# Stepwise editing of a nanobody against a TusA family sulfurtransferase

The surface covered by the binder lies on a TusA family sulfurtransferase from the TACK group of archaea. It runs from a strand near the N-terminus, through a loop, and along the face of the following helix.

Target sequence: MDIEKLDVRGKMCPLPVAFTKRKLDAMASGQLLEVTGEGELEFDNVQRWVKNQGHEVVEASRSGGEFKVLVKKR

Starting nanobody: EVQLVESGGGLVQAGESLRLSCAASGSISGVEAMGWYRQPPGKQREGVAAILFDGEAFYAESVKGRFAISKANAKNTVYLQMNSLRPEDTAVYYCKVDTERDDYWGQGTQVTVSS

Predicted structure:
């Protein structure tokens, strides 16, 4: 199972969420998306939005100012 | 070289409205998103609103319900309608266009809201 990838490092709110939505809309149910970004606010916003849409946050982590969120499309 | 030109800024009283416009001076290919950012006095620049190529709009929590972003199909032009303005909306407003390769910033337009 291939993991789709999205790099939103350098993007400020609200763009990380916006690009995450666009990528997920092009994916099939059950597919995985790894979102890589920067910033605490952006990290929180991506996770909150993903959960509110009914997707699953499989993993979320931060390291060195960057974050990764692994999303399973509902 | 492409330049973004903002217009519509100015001085208004609290509760009034302004409409900002941003147009490219040339062609920009590969546009993914257009948006507005602002820098209040003495503070860091913050995101206000963005509109994706397909027309879907996203807003900062502080402006939801008061501001509306839109775009014109033909000219890579983005607008920000700002209603019910408050003194805390005072800032320099910057237009930004995101493409696959580059980001483009405008020079900024001052918005000042007096009480």
């Amino acid at each position: 199972m291939d993991i789709e990838k999205l790099d939103v490092r350098g993007k400020m709110c609200p763009l990380p969420v916006a690009f995450t939505k666009r990528k997920l809309d092009a994916m099939a149910s059950g597919q995985l998306l790894e979102v890589t970004g920067e910033g605490e606010l952006e990290f929180d916003n991506v996770q909150r939005w993903v959960k509110n849409q009914g997707h699953e946050v499989v993993e979320a982590s931060r390291s060195g100012g960057e974050f990764k969120v692994l999303v399973k499309k509902r | 070289e492409v330049q973004l030109v903002e217009s519509g800024g100015g001085l208004v009283q609290a509760g009034e409205s302004l409409r900002l416009s941003c147009a490219a001076s040339g062609s920009i290919s590969g546009v993914e998103a257009m948006g507005w950012y602002r820098q209040p006095p003495g503070k860091q620049r913050e995101g206000v609103a963005a509109i994706l190529f397909d027309g879907e709009a996203f807003y900062a929590e502080s402006v939801k319900g008061r501001f509306a972003i839109s775009k014109a199909n033909a000219k890579n032009t983005v607008y920000l309608q700002m209603n019910s303005l408050r003194p805390e909306d005072t800032a320099v407003y910057y237009c930004k266009v995101d493409t696959e390769r580059d980001d483009y910033w405008g020079q900024g337009t001052q918005v000042t809201v007096s009480s």

On the target, the strand contributes K5, L6 and D7, the loop R9, G10, K11, M12 and P14, and the helix L15, A18, F19, R22 and K23. Both chains are numbered sequentially, without an antibody numbering scheme.

All structures and outcomes here are computed, and none has been checked by experiment. Each step applied edits to the incumbent, the best nanobody so far, and was judged against it. The starting design, which could not be placed reliably on the target, was the first incumbent.

1. E32W+D103Y exchanged two acidic binder residues, in CDR1 and CDR3, for aromatics. Neither had contacts that could be assigned. The pair was predicted to impair binding and was dropped. The variant also lacked a reliable placement, so there was no structural explanation and no way to separate the edits.

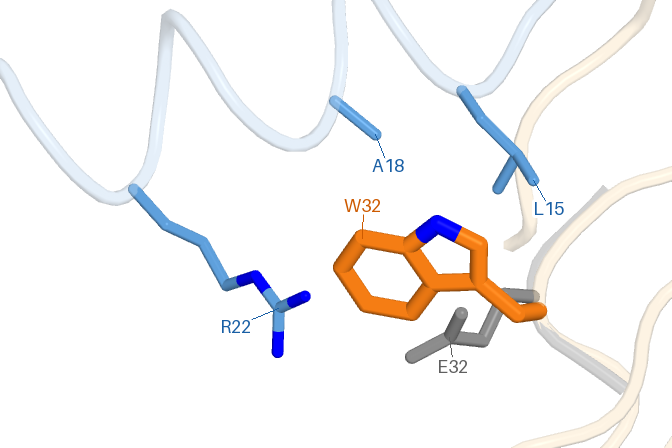
E32W near target L15, A18 and R22, with the old binder laid onto the new pose, the old side chain gray, the new one orange and target residues blue. Dashes in these pictures mark polar contacts in a single prediction; the text counts only contacts that most of the models share.

2. L52R+D98N put a positive charge in CDR2 and removed a negative one from CDR3, at positions with no known target partners. Predicted affinity fell, and the starting design stayed. The binding mode remained undefined. Both edits made the binder more positive, which may be a poor match for a surface rich in lysine and arginine.

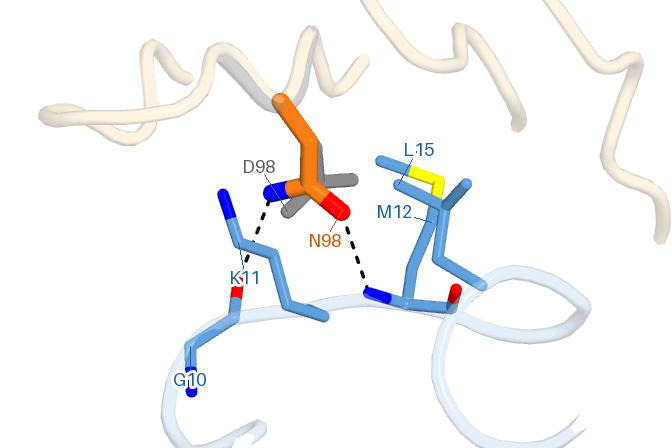
D98N near target G10, K11, M12 and L15, with the old binder laid onto the new pose.

3. F58Y+D98Q added a hydroxyl to a CDR2 ring and replaced the CDR3 aspartate with a longer, neutral amide. The contacts of the old residues were again unknown. This combination was predicted to be deleterious and was not kept. No dependable pose emerged. Loss of the charge at binder position 98 was shared with step 2, but each time a second edit could have been responsible.

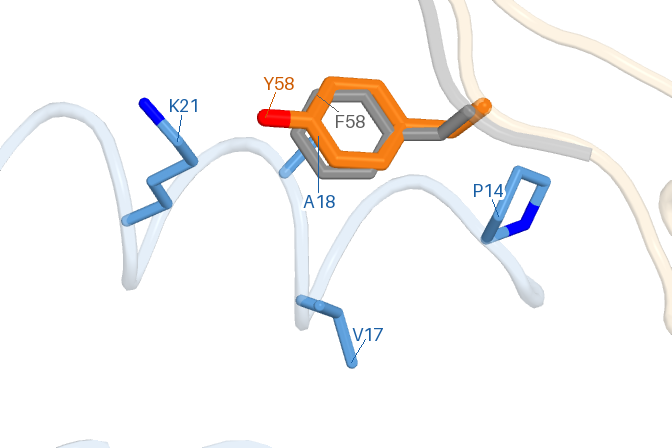
F58Y near target P14, V17, A18 and K21.

4. A50S+L52F introduced a small hydroxyl and an aromatic ring into CDR2, where neither original residue had an identifiable partner. The edits were predicted to stabilize the complex, and the variant became the incumbent. A defined interface appeared, with binder S50 against target L15 and binder F52 against target L15, A18, F19 and R22. A broad, flat ring plausibly covered this largely nonpolar helix face better than leucine could, although the two edits were not tested apart.

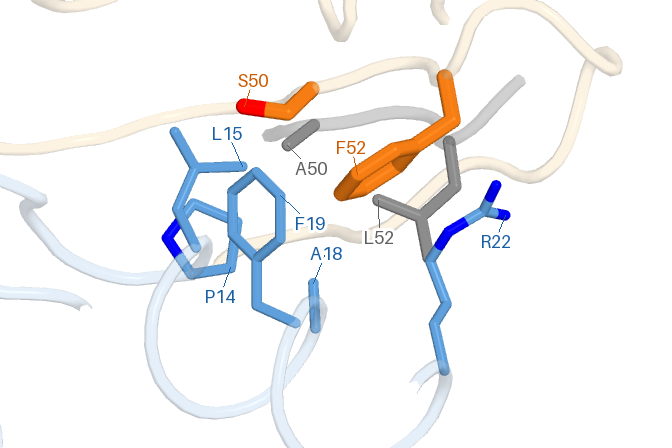
L52F and A50S with target P14, L15, A18, F19 and R22.

5. E32W+D102P altered CDR1 and CDR3. Binder E32 had only grazed target F19, and D102 had no persistent contact. Predicted affinity rose, and both edits were carried forward. W32 likewise only grazed F19 and P102 made no lasting contact, but the nanobody shifted on the target. Binder V31 came to rest on target F19 and R22, and binder K96 formed a hydrogen bond to the backbone of target G10. Binder E56 lost its salt bridge to target K21, and binder F58 left target K21 and R22. The benefit therefore seemed indirect, arising from loop shape or orientation. E32W had also featured in step 1, with a different partner edit and background.

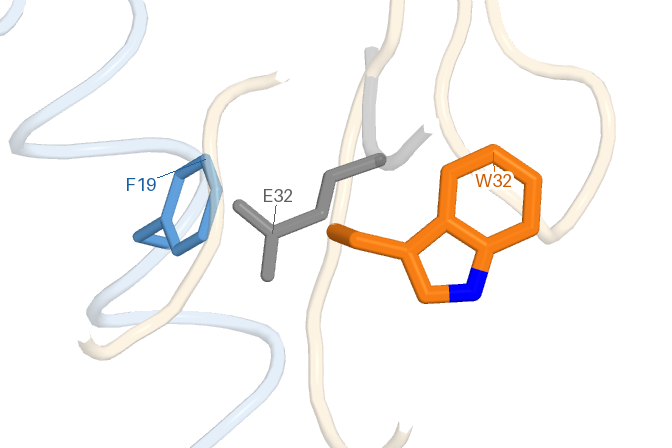
E32W beside target F19.

6. W32E+F52L restored two starting residues while retaining S50 and P102. Binder W32 had been in slight contact with target F19, whereas F52 had spanned target L15, A18, F19 and R22. The reversion was predicted to be severely damaging and was discarded. The nanobody could no longer be placed reliably. Losing the well-connected F52 ring was a likely cause, but the change at position 32 may also have contributed.

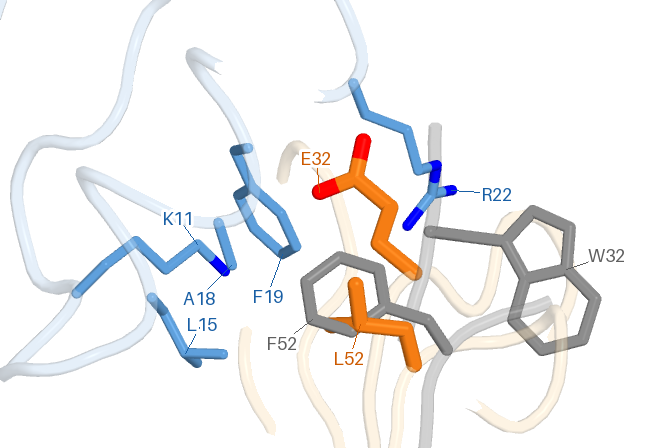
F52L and W32E with target K11, L15, A18, F19 and R22.

7. S50T+D98F enlarged one side chain in CDR2 and one in CDR3. Binder S50 had brushed target L15, while D98 had lain against target K11, L15 and F19 and formed a salt bridge with K11. Predicted affinity fell sharply, leaving the incumbent unchanged. The variant had no well-defined pose. Phenylalanine could not replace the ionic pairing and may have been too large for the space, though crowding by the extra methyl of T50 was also possible.

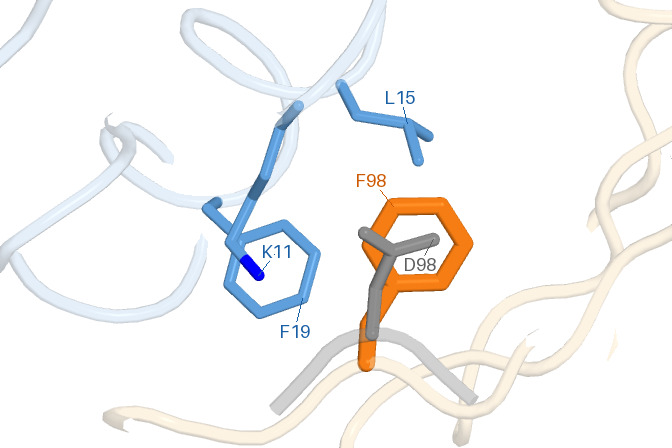
D98F with target K11, L15 and F19, the variant laid onto the earlier design's pose.

8. F53I replaced a CDR2 aromatic, which had made only marginal contact with target R22, with a branched aliphatic residue. The edit was predicted to destabilize the complex greatly and was rejected. The model no longer settled on a binding mode. So slight a contact did not explain so large an effect. One possibility was that branching close to the backbone disturbed the loop next to binder F52.

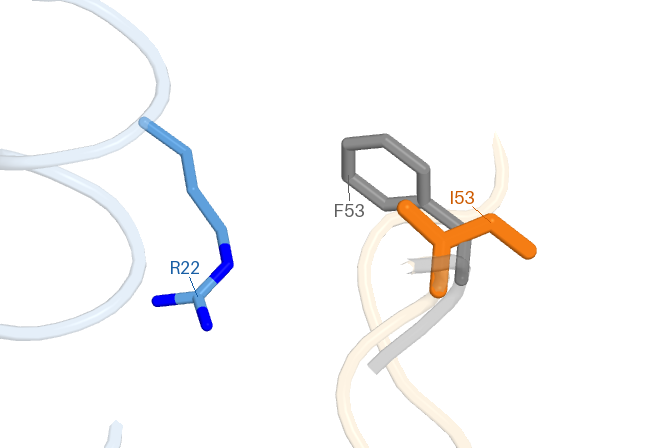
F53I near target R22, the variant laid onto the earlier design's pose.

9. F53S put a small polar residue at the same binder position, again removing the ring that had skimmed target R22. It was predicted to be advantageous, and the variant became the incumbent. S53 made no consistent contact with the target, so no new interaction accounted for the gain. Read together with step 8, this suggested that the position mattered through the loop itself, which may accommodate serine more easily than either phenylalanine or isoleucine.

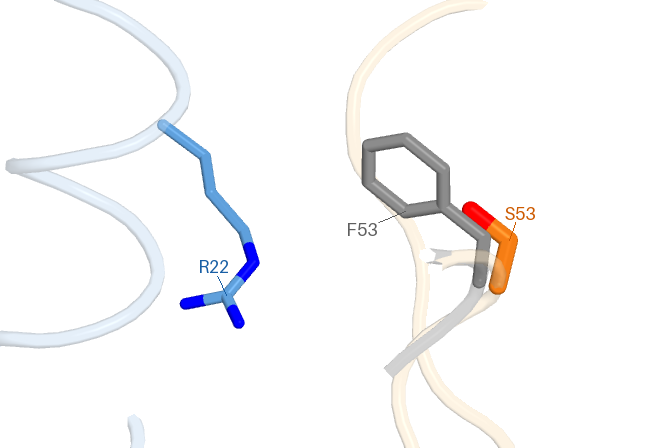
F53S near target R22.

10. D54Y exchanged a CDR2 aspartate, which had formed a salt bridge with target R22, for a large aromatic. Binding was predicted to be strongly impaired, and D54 was retained. No reliable placement was found for the variant. Tyrosine can stack on arginine, but here it apparently could not substitute for a compact negative charge, and its bulk may also have distorted the loop.

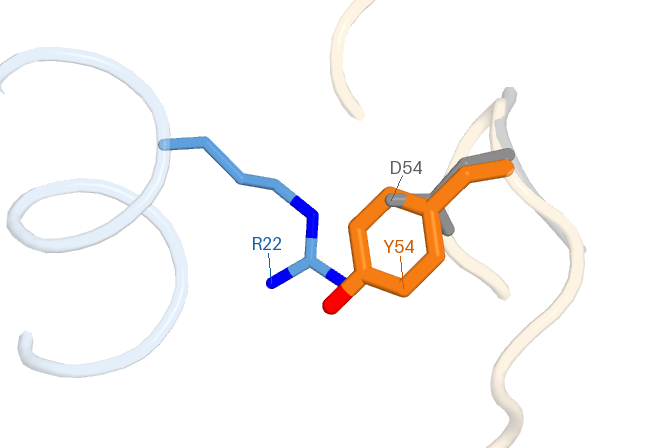
D54Y near target R22, the variant laid onto the earlier design's pose.

11. K96Q removed a positive charge at the base of CDR3, where binder K96 had donated a hydrogen bond to the backbone of target G10. The edit was predicted to be highly deleterious and was set aside. The pose became uncertain. Glutamine can also donate hydrogen bonds, but it is shorter and uncharged, and it probably failed to reach or hold the target backbone. Removing positive charge was thus not always helpful against this basic surface.

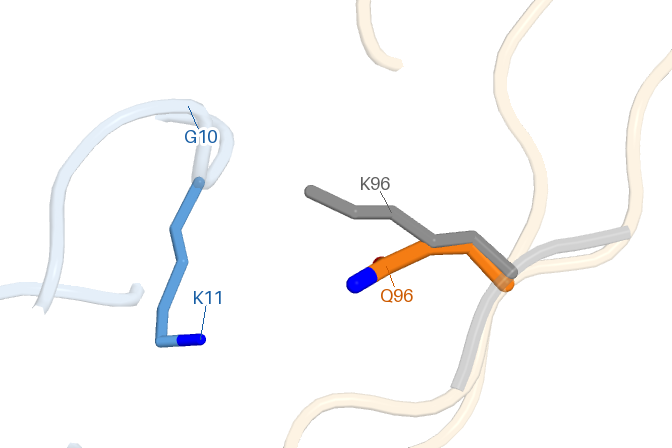
K96Q near target G10 and K11, the variant laid onto the earlier design's pose.

12. R101S shortened a CDR3 residue with mixed contacts. Binder R101 had rested on target D7 and formed a salt bridge with it, but had also been close to the like charge of target R9. The edit was predicted to improve binding and entered the incumbent. S101 kept only a light contact with D7. Relief of the repulsion from R9, perhaps with the lower cost of ordering a short side chain, appeared to outweigh the lost salt bridge.

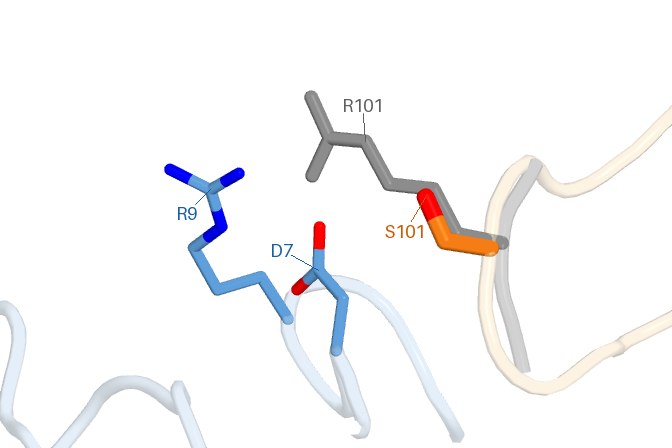
R101S with target D7 and R9.

13. W32D placed a short acid in CDR1, where the tryptophan had only just reached target F19. Predicted affinity dropped steeply, and W32 stayed. Although D32 lay against F19, the nanobody shifted, and binder V31 lost target F19 and R22 while binder A33 lost F19. The contacts given up in step 5 returned, with binder E56 pairing with target K21 and binder F58 meeting target K21 and R22. Both E32 and D32 had now accompanied this arrangement, suggesting that tryptophan helped set the preferred orientation despite its meagre direct contact.

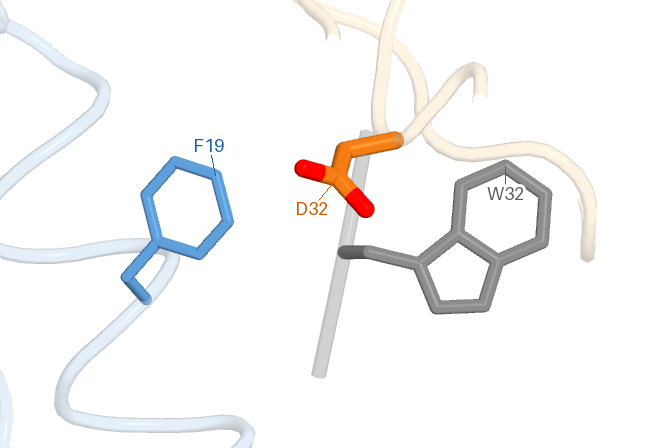
W32D beside target F19.

14. F52V+S101G reduced two binder side chains. F52 in CDR2 had covered target L15, A18, F19 and R22, and S101 in CDR3 had lightly touched target D7. The pair was predicted to be very damaging and was not adopted. As in step 6, a variant without the F52 ring had no dependable pose. Valine probably left much of the helix face uncovered, but added flexibility from glycine could not be excluded.

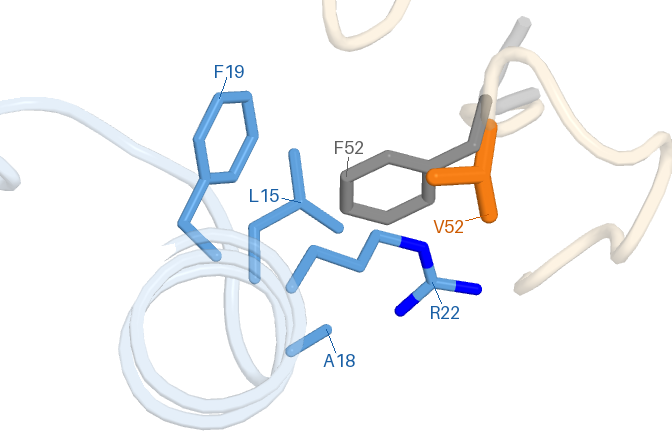
F52V with target L15, A18, F19 and R22, the variant laid onto the earlier design's pose.

15. V31F+T99L introduced larger hydrophobic residues into CDR1 and CDR3. Binder V31 had sat against target F19 and R22, and T99 had made a backbone hydrogen bond to target K11. A marked destabilization of the complex was predicted, so the incumbent stood. F31 retained R22 but lost F19, while L99 preserved the backbone bond. Elsewhere, binder S50 parted from target L15, binder D98 no longer lay against target K11, and binder E100 lost its backbone-to-backbone hydrogen bond with target D7. The added bulk seemed to loosen the fit at several points, though neither edit could be singled out.

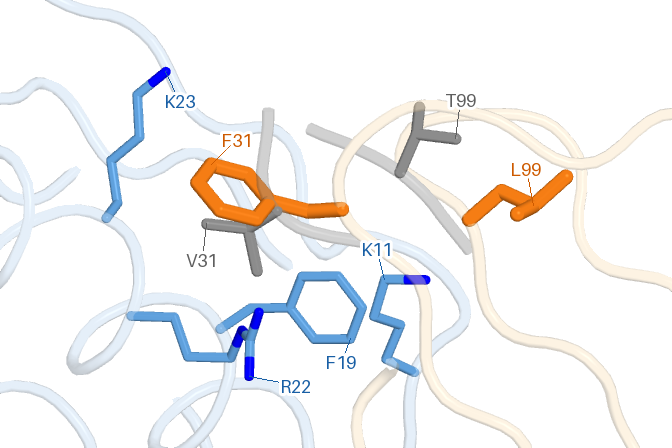
V31F and T99L with target K11, F19, R22 and K23.

16. A33Y put a large ring in place of the CDR1 methyl group that had contacted target F19. It was predicted to be strongly deleterious and was rejected. Y33 itself hydrogen-bonded to target K11 and lay against target L15 and F19, but the pose moved. Binder E56 regained target K21, binder V31 lost target F19 and R22, and framework Y37 lost its hydrogen bond to the backbone of target M12. The tyrosine probably acted as a wedge, making its own contacts at the expense of others.

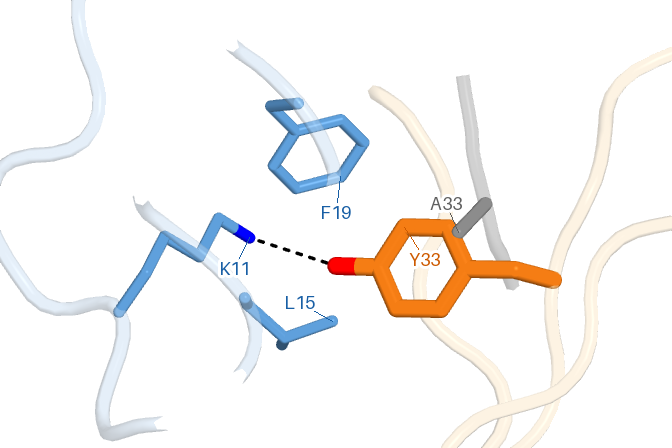
A33Y with target K11, L15 and F19.

17. S101L replaced the CDR3 serine at the edge of target D7 with a larger, nonpolar residue. Predicted affinity fell, and S101 was kept. L101 touched D7 just as lightly, so the contacts did not explain the difference. Leucine, like serine, carried no charge to repel target R9, but it may have left hydrophobic surface exposed in polar surroundings.

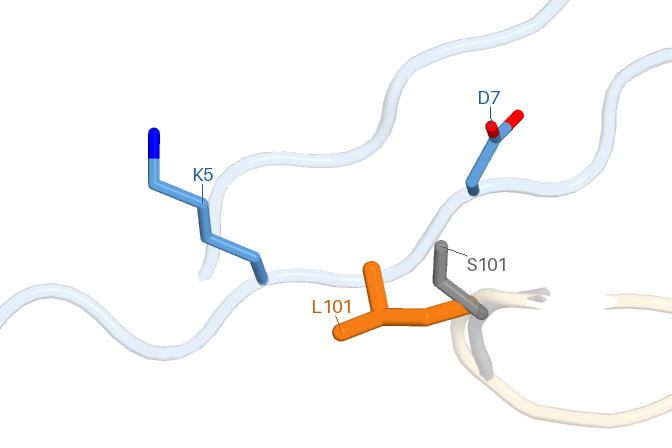
S101L with target K5 and D7.

The best design overall was the one reached in step 12, carrying E32W+A50S+L52F+F53S+R101S+D102P. It was predicted to bind far better than the starting nanobody, and its interface was modelled with confidence.

Final nanobody: EVQLVESGGGLVQAGESLRLSCAASGSISGVWAMGWYRQPPGKQREGVASIFSDGEAFYAESVKGRFAISKANAKNTVYLQMNSLRPEDTAVYYCKVDTESPDYWGQGTQVTVSS

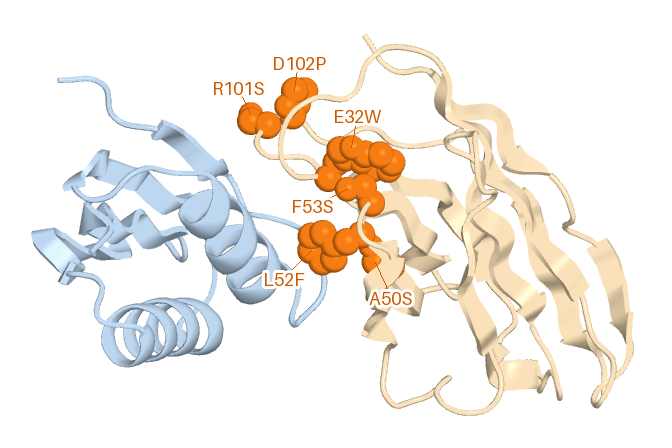
The whole final complex, with the target pale blue, the binder pale orange and the side chains that differ from the start as orange spheres.

For this target, the predictions favored a close nonpolar fit on the helix, bordered by acids and backbone hydrogen bonds. At the centre, the aromatic binder F52 covered target L15, A18, F19 and R22, with binder F58 alongside on target P14, L15 and A18. Small residues completed the fit, with binder V31 and A33 on target F19 and binder S50 on target L15.

Around this core, the favored design met the target's basic residues with acids. Binder D54 and E56 paired with R22, binder D98 and D103 with K11, and binder E100 with K23, although only D54 was tested alone. The target strand and loop were held by hydrogen bonds, from binder K96 and Y37 to the backbones of target G10 and M12, and through the binder backbone at T99 and E100 to target K11 and D7.

Where direct contact was slight or absent, the predictions preferred tryptophan at binder position 32 and serine at 53 and 101. They argued against an acid at 32, a large ring at 33, isoleucine at 53, a positive charge near target R9, and the loss of D54 or K96. With less certainty, because the edits came in pairs, they also disfavored shrinking F52, removing the charge of D98, and adding bulk at 31, 50 or 99.